A tyrosine in a loop near the C-terminus of a Haemophilus phage tail protein lay at one side of the site studied here, and a helix bearing small, hydrophobic and charged residues lay at the other. The binder was a nanobody, numbered sequentially along its chain. All structures and outcomes below were computed, and none was measured.

Target sequence: MKFHSAIRKEVLAFIAETVPNIKNFYNGIPNISNIESELPLICVHLDNAEVDPAAVGYQEWEADLNIGIFVPFDKSEEYLDEIASEVYEQLLTHQFNTILRKQAQRYEYDYDDDKVWVSSAISFRINYNFEAVNLYLRQLIEQGYTDV

Starting nanobody: QVQLVESGGGLVQAGGSLRLSCAASGRTSSIKAMGWFRQAPGKEREIVGAISLVLGDKYYADSVRGRVTISRDYAQNTVYLQMNSLKPEDTAVYYCAASDRATLRAVVGGDVYLYWGQGTQVTVSS

Modelled complex:
């Protein structure tokens, strides 16, 4: 959905401006044909989006907000954890325009079978509504931005 | 900390095309957006376009919209400005600039650019 891209972009821009020493950023799951030259990288993706059918007024949605962190395989888990801690601390207290509430859910490691990268993911359960996301998108469009 | 080097400028006839390059070196992880600017003799510097290196979003000034395209090469930390259907009024020194801001809203104004190239001359003859 277009609304999910707006949420991912707002979160990703904040991370990019607040977390140092990250080479690349991806809106969504990266298409990794040559990832080694792009590390360390951070991606933002959404999963398991559900609507609350009992909501009164504006419909409220829930989704998993996943922050993926990828570093070179020869780095330690401690190096990965240091980046993840910075991301977590920055996200914990920040209020996004596109997100009503967020709650930390999981921290998971994943290891590349081909030994190119080591990754972790920080997962938040988020609540949002399309009315607030639409207002945010209208404000951006009024400023003349285009995706070419 | 960050150096920007423009290339690809030169003399071209009206209706022609040029591709400008901006190569970034040094501590490039601090760069979140890049912009192209131009300054004609006796005029104020103006934005031509910008790209978020984080979001992939692009902006083009109305005076060049439909005639220019910004692209990037992730492997070489290089941003390009492809200019087509060039006009004599496009004659200017073209500069690339880099910002630590990630959104186009932040970088279109020009006052947030931390690093600037030395510029490359583009001359369009009639």
């Amino acid at each position: 959905m277009k609304f999910h891209s707006a949420i991912r972009k707002e979160v990703l821009a904040f991370i990019a401006e607040t977390v140092p020493n990250i080479k690349n950023f991806y809106n969504g799951i990266p298409n990794i044909s040559n990832i080694e030259s792009e590390l360390p990288l951070i991606c933002v993706h959404l999963d398991n989006a559900e609507v609350d059918p009992a909501a009164v007024g504006y419909q409220e949605w829930e989704a998993d907000l996943n922050i993926g962190i990828f570093v070179p395989f020869d780095k330690s888990e401690e190096y990965l954890d240091e980046i993840a801690s910075e991301v977590y601390e920055q996200l914990l207290t920040h209020q996004f325009n596109t997100i009503l509430r967020k709650q930390a859910q999981r921290y998971e490691y994943d290891y590349d079978d081909d030994k190119v990268w080591v990754s972790s993911a920080i997962s938040f359960r988020i609540n949002y509504n399309f009315e607030a996301v639409n207002l945010y998108l209208r404000q951006l469009i009024e400023q003349g931005y285009t995706d070419v | 900390q960050v150096q920007l080097v423009e290339s690809g400028g030169g003399l071209v006839q009206a209706g022609g095309s040029l591709r400008l390059s901006c190569a970034a070196s040094g501590r490039t992880s601090s760069i979140k957006a890049m912009g192209w600017f131009r300054q004609a003799p006796g005029k104020e510097r103006e934005i031509v376009g910008a790209i978020s290196l984080v979001l992939g979003d692009k902006y083009y000034a109305d005076s060049v919209r439909g005639r220019v395209t910004i692209s990037r090469d992730y492997a070489q930390n290089t941003v390009y400005l492809q200019m087509n259907s060039l006009k004599p009024e496009d004659t200017a020194v073209y500069y690339c600039a880099a910002s630590d801001r990630a959104t186009l809203r932040a970088v279109v104004g020009g006052d947030v650019y931390l690093y600037w190239g030395q510029g490359t001359q583009v001359t369009v003859s009639s």

Initially, the nanobody's CDR2 lay against the target's Lys9, Leu12, Ala13, Ala16 and Phe25 and reached Thr146, while CDR3 spanned target Glu17 and Tyr145. Each mutant was made from, and compared with, the best design so far, called the parent sequence. Mutated residues always belong to the nanobody.

The first mutant carried isoleucine in place of Thr103, phenylalanine in place of Arg105 and leucine in place of Val107, all in CDR3. Thr103 had grazed target Ala13 and Glu17, Arg105 had rested on Gln143 and Tyr145, and Val107 had no steady partner. The mutant was expected to bind less avidly than the parent. Ile103 packed on target Ala13 and Phe105 reached Leu140, so the contacts did not explain the loss.

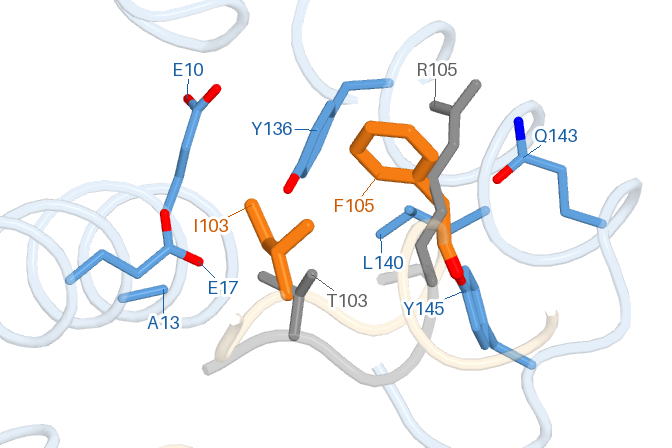
Phenylalanine for Arg105 and isoleucine for Thr103 near target Ala13, Glu17, Leu140 and Tyr145, with old side chains gray, new ones orange and target residues blue. In every panel, a dashed line is a polar contact in that particular model; only those that persist from model to model count as bonds in the text.

In CDR2, glycine replaced both Leu55 and Tyr59, and asparagine replaced Lys58. Leu55 had packed on target Lys9, Leu12 and Ala13, Lys58 had hydrogen-bonded through its backbone to Thr146, and Tyr59 had brushed that loop. These mutations were predicted to reduce affinity sharply. No reliable complex emerged, perhaps because the glycines removed packing surface and loosened CDR2.

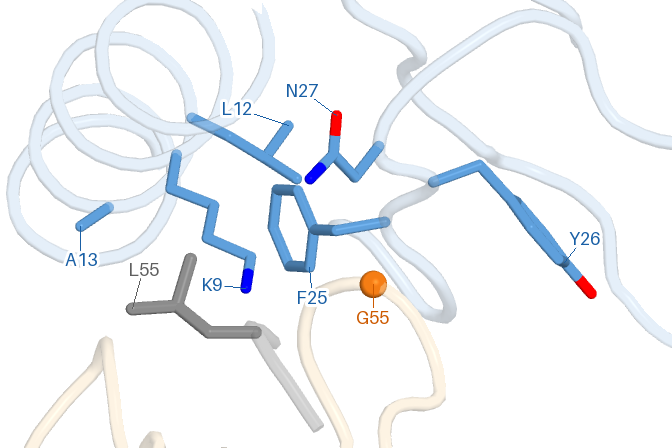
Glycine for Leu55 near target Lys9, Leu12 and Ala13.

Another mutant had serine in place of Lys32 in CDR1, valine in place of Leu55 and tyrosine in place of Arg101. Lys32 had lain on target Ala16, Leu55 on the same helix, and Arg101 had formed a salt bridge with Glu17. Predicted binding was far weaker, and the nanobody could not be placed with confidence. Losing the charge pair may have contributed.

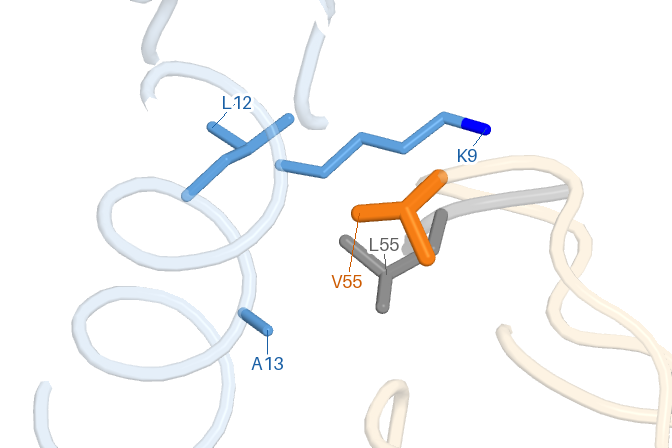
Valine for Leu55 beside target Lys9, Leu12 and Ala13.

Glutamine was tried in place of Asp57, with lysine for Arg101 and isoleucine for Arg105. Asp57 and Arg101 had formed salt bridges with target Lys9 and Glu17, and Arg105 had contacted Gln143 and Tyr145. The mutant was expected to bind less avidly. Both bridges gave way to glancing contacts, a likely cost, and Ile105 kept only its packing on target Tyr145.

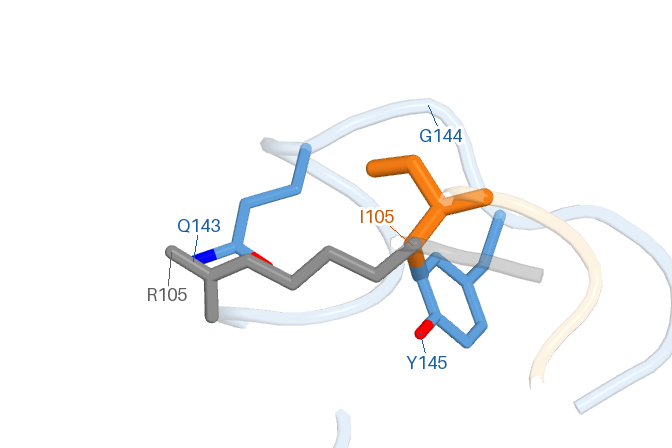
Isoleucine for Arg105 beside target Gln143, Gly144 and Tyr145.

Isoleucine next replaced both Val54 and Leu104, and arginine replaced Lys58. Val54 had sat among target Leu12, Ala16 and Phe25, Leu104 on Tyr145, and Lys58 along Thr146 and Val148. A large drop in affinity was predicted, with no dependable pose. Although the mutations were conservative, the hydrophobic contacts may have required particular side-chain shapes.

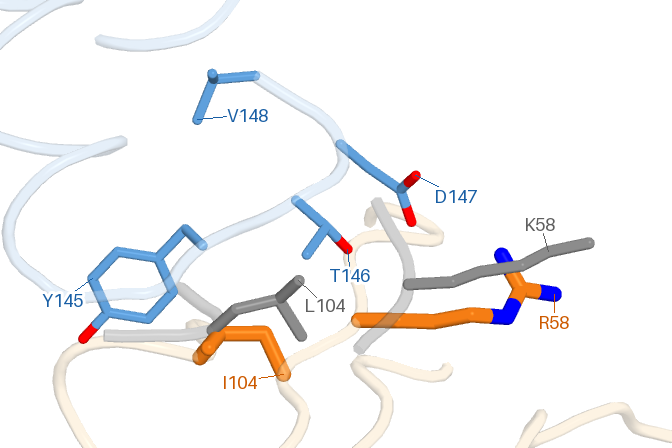
Arginine for Lys58 and isoleucine for Leu104 near target Tyr145, Thr146 and Val148.

Valine was placed at Ala106 and asparagine at Val107, neither of which had held a steady contact. Modelled binding was stronger, and this mutant became the parent sequence. The pose shifted, and Val106 formed a backbone hydrogen bond with target Gly144, which Asn107 grazed. The nanobody's Tyr59 now packed on target Thr146, and its Lys32 bonded to the backbone of target Ala16. The gain probably reflected this broader reseating.

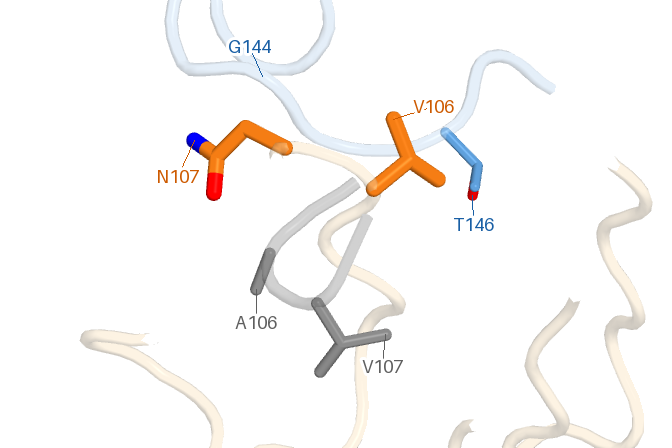
Valine for Ala106 and asparagine for Val107 near target Gly144 and Thr146, with the old binder laid onto the new pose.

The next mutant had proline in place of Lys32, phenylalanine in place of Asp57 and isoleucine in place of Asn107. The old residues had respectively bonded to target Ala16, paired with Lys9 and skimmed Gly144. It was expected to bind far less avidly and had no credible pose. Phenylalanine could not replace the salt bridge, and proline may have distorted CDR1.

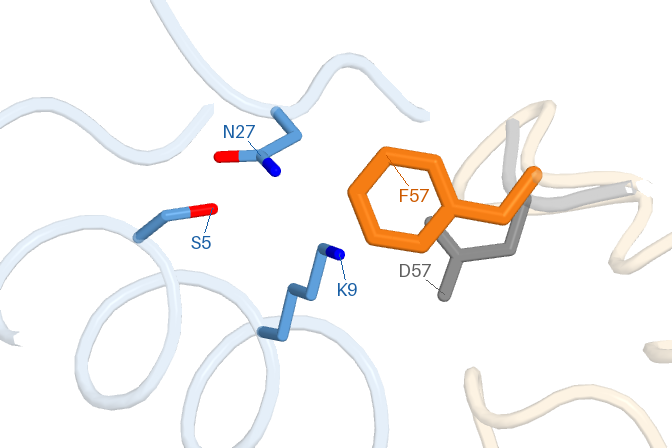
Phenylalanine for Asp57 near target Ser5, Lys9 and Asn27, with the mutant laid onto the parent's pose.

Phenylalanine replaced Tyr59 and methionine replaced Leu104. Both old residues had packed on target Thr146, and Leu104 had also bonded to its backbone. The pair was predicted to reduce affinity. These contacts all persisted, leaving the cause unclear.

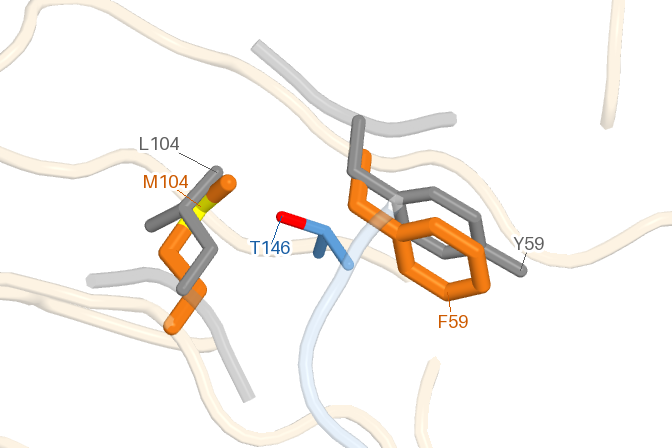
Methionine for Leu104 and phenylalanine for Tyr59 beside target Thr146.

Arginine in place of Ser29 was combined with valine for Leu55 and asparagine for Arg105. Ser29 had grazed target Asn21, Leu55 had covered Lys9, Leu12 and Ala13, and Arg105 had bonded to the Gln143 backbone while packing on Gly144 and Tyr145. Predicted binding was about the same, and the parent was retained. Arg29 bonded to the backbone of target Asn21 and packed on Ile22 and Lys23, Val55 kept only Lys9, and Asn105 preserved the Gln143 bond. Gains and losses may have cancelled.

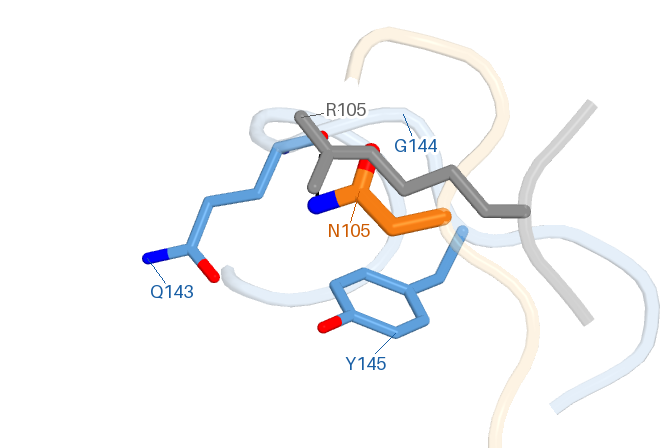
Asparagine for Arg105 beside target Gln143, Gly144 and Tyr145.

Proline replaced both Val54, which had nestled against target Leu12, Ala16 and Phe25, and Val106, which had bonded to the Gly144 backbone. The mutant was expected to bind much less avidly, and its placement was uncertain. Proline lacks an amide hydrogen and restricts the backbone, which could have disrupted either loop.

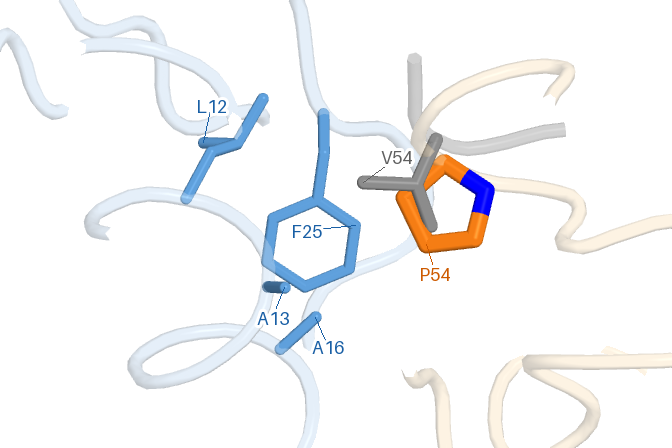
Proline for Val54 near target Leu12, Ala16 and Phe25.

Valine was tried in place of Ile31, with threonine for Lys58 and leucine for Asn107. In this parent, Ile31 and Lys58 had no steady contacts, and Asn107 only skimmed target Gly144. The mutations were predicted to enhance affinity and were carried forward. Val31 remained out of contact, while Thr58 and Leu107 only brushed the target's Tyr145 loop. The benefit was probably indirect, since the pose shifted again and the nanobody's Tyr59 moved onto target Gln143, Gly144 and Tyr145.

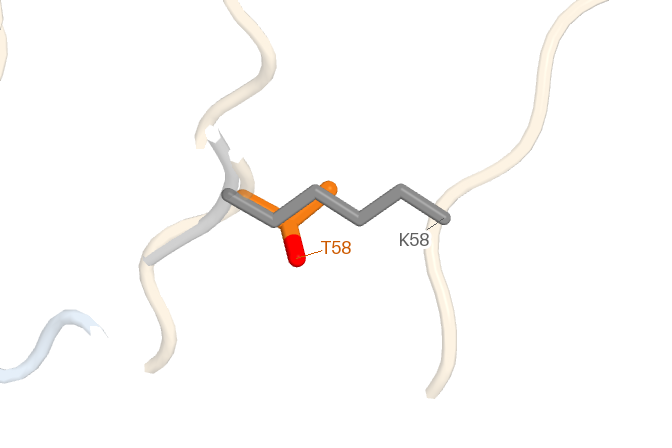
Threonine for Lys58, with the old binder laid onto the new pose and no target residue close enough to be drawn.

Valine then replaced Leu104, and arginine replaced Val108. Leu104 had packed on target Leu140 and Tyr145, and Val108 on Gln143 and Tyr145. Computed binding was far weaker. Val104 held target Tyr145 but no longer reached Leu140, and Arg108 exchanged its packing for a hydrogen bond to the Gln143 backbone. Reduced hydrophobic coverage was a plausible cause.

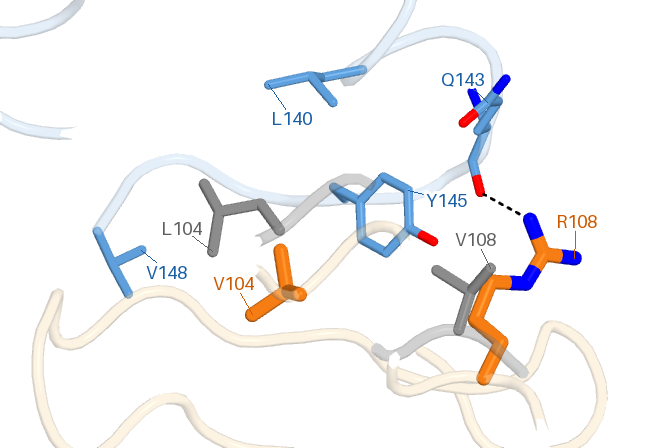
Valine for Leu104 and arginine for Val108 near target Leu140, Gln143 and Tyr145.

A further mutant had threonine in place of Leu55 and isoleucine in place of Thr103. Leu55 had packed on target Lys9 and Leu12, and Thr103 had bonded to Glu17 through both backbone and side chain. It was expected to bind less avidly. Thr55 lost target Leu12, and Ile103 gained packing on Ala13, Phe14 and Glu17 but lost the side-chain bond. The added packing apparently did not compensate.

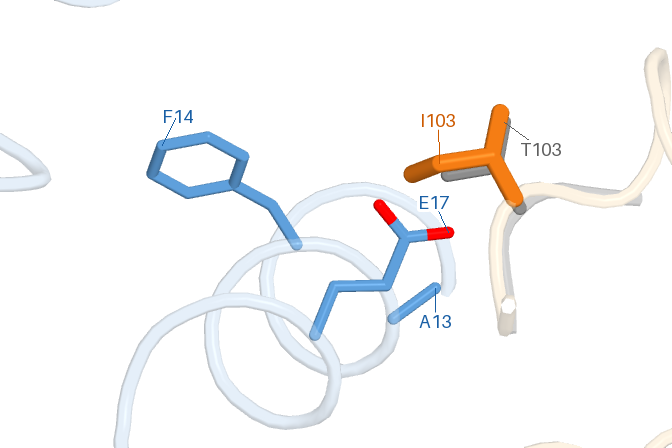
Isoleucine for Thr103 beside target Ala13, Phe14 and Glu17.

Threonine in place of Leu55 was also combined with arginine for Lys32 and serine for Asp100. Leu55 had rested on target Lys9 and Leu12, Lys32 had grazed Ala16, Ile22 and Phe25, and Asp100 had grazed Glu17. This set was predicted to roughly preserve affinity, and the parent stood. Arg32 bonded to the backbones of target Ala16 and Ile22 and packed on Phe25, while Ser100 still only skimmed Glu17. Together with new bonds from the nanobody's Thr58 to target Thr146, the Arg32 contacts may have offset Thr55's loss of Leu12.

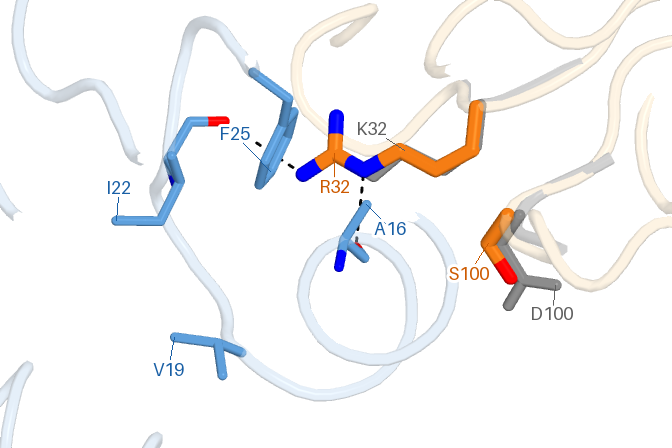
Arginine for Lys32 and serine for Asp100, with target Ala16, Ile22 and Phe25.

Methionine replaced Val54, lysine replaced Arg101 and tyrosine replaced Val108. The valines had packed on the target's Leu12 patch and Tyr145 loop respectively, and Arg101 had paired with Glu17. Predicted binding was much weaker, with no trustworthy pose. The larger side chains may have crowded the interface, and lysine had already paired poorly with target Glu17.

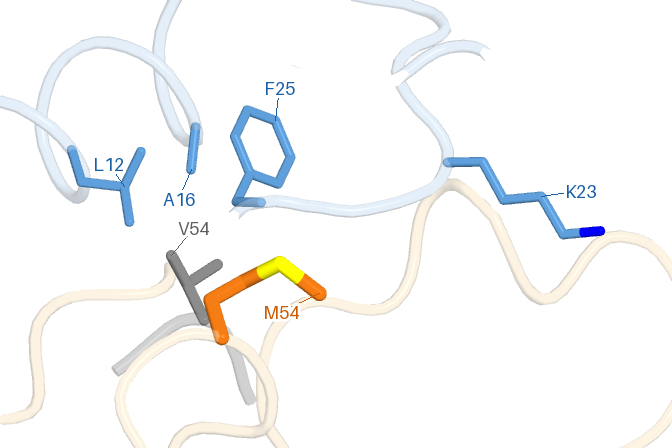
Methionine for Val54 near target Leu12, Ala16 and Phe25.

Arginine in place of Lys32 was paired with threonine at both Asp100 and Leu104. Lys32 and Asp100 had made only glancing contacts, whereas Leu104 had covered target Leu140 and Tyr145. The mutant was expected to bind far less avidly and could not be positioned reliably. Because Arg32 had been tolerated before, suspicion fell on the threonines, particularly the short, polar one at 104.

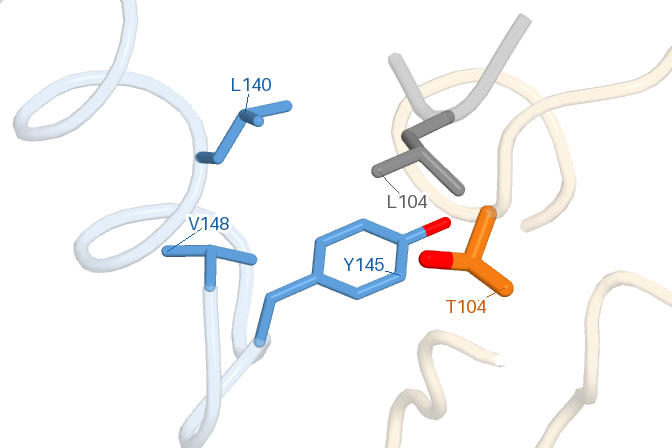
Threonine for Leu104 near target Leu140, Tyr145 and Val148, with the mutant laid onto the parent's pose.

Glycine replaced Asp57, leucine replaced Arg101 and isoleucine replaced Leu104. The old residues had engaged target Lys9, Glu17 and the Leu140 and Tyr145 surface, respectively. The mutations were predicted to reduce affinity greatly. No convincing complex emerged, plausibly because both salt bridges had been removed.

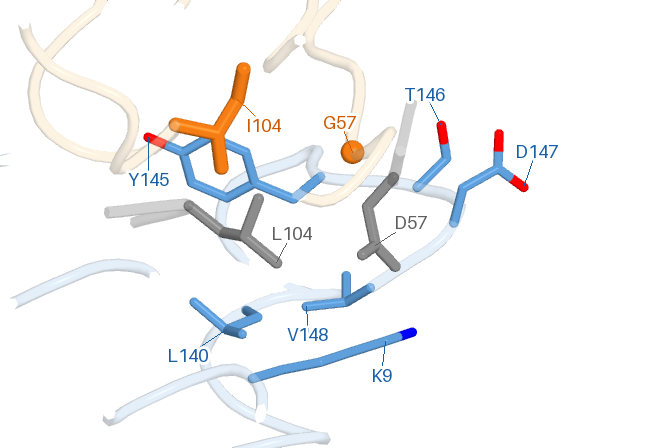
Isoleucine for Leu104 and glycine for Asp57 near target Lys9, Leu140 and Tyr145.

Tyrosine in place of Lys32 was combined with serine for Asp100 and leucine for Arg105. Lys32 had grazed target Ala16, Ile22 and Phe25, Asp100 had grazed Glu17, and Arg105 had packed on Tyr136 and Leu140 with a backbone bond to Gln143. Modelled binding was stronger, and the mutations were kept. Tyr32 bonded to the backbone of target Ala16 and packed on Ala16, Glu17 and Phe25. Leu105 retained the arginine's contacts and added Gln139, Ser100 stayed peripheral, and Thr58 bonded to target Thr146. Better packing on both sides of the site probably helped, although no mutation was tested alone.

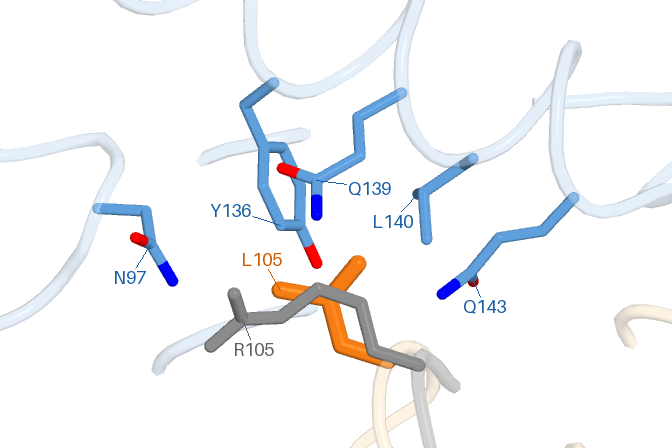
Leucine for Arg105 beside target Tyr136, Gln139, Leu140 and Gln143.

This mutant was the best design overall, with a confidently modelled interface and far stronger predicted binding than the starting nanobody. It differed from the start by Val31, Tyr32, Thr58, Ser100, Leu105, Val106 and Leu107.

Final nanobody: QVQLVESGGGLVQAGGSLRLSCAASGRTSSVYAMGWFRQAPGKEREIVGAISLVLGDTYYADSVRGRVTISRDYAQNTVYLQMNSLKPEDTAVYYCAASSRATLLVLVGGDVYLYWGQGTQVTVSS

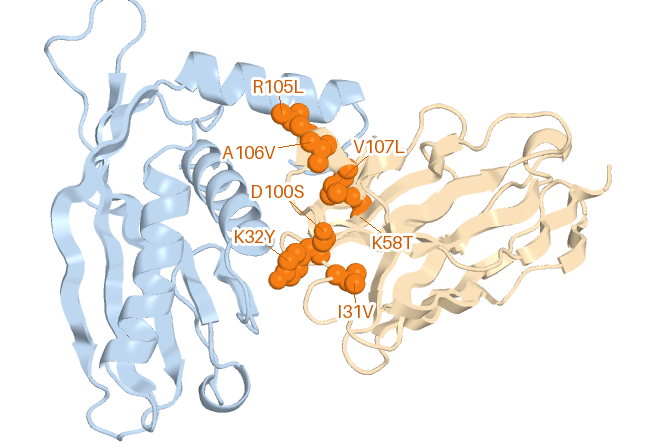
The whole final complex, with the target pale blue, the nanobody pale orange and side chains that differ from the start as orange spheres.

The predictions favored a binder that gripped both the target's Lys9 to Glu17 helix and its Tyr145 loop, though mutations always came in groups, so single-position preferences remain inferences. On the helix side, they favored a compact valine at binder position 54 against target Leu12, Ala16 and Phe25, with a tyrosine at 32 nearby. Leucine at 55 covered target Lys9, Leu12 and Ala13, but smaller residues were tolerated in some combinations. The target's charges were best met by Asp57 opposite Lys9, and by Arg101 and the hydroxyl of Thr103 opposite Glu17.

On the loop side, the predictions favored leucines at binder positions 104 and 105 over target Tyr136, Leu140 and Tyr145, and a small hydrophobic residue at 108. The binder's Thr58, Tyr60 and Arg65 supplied hydrogen bonds to target Gly144 and Thr146, with its Tyr59 packed alongside. Every mutant that altered Val54, Asp57, Arg101, Thr103, Leu104 or Val108 had weaker predicted binding, even when the replacement was chemically similar. Such changes, along with new prolines or glycines in the contacting loops, were the ones to avoid.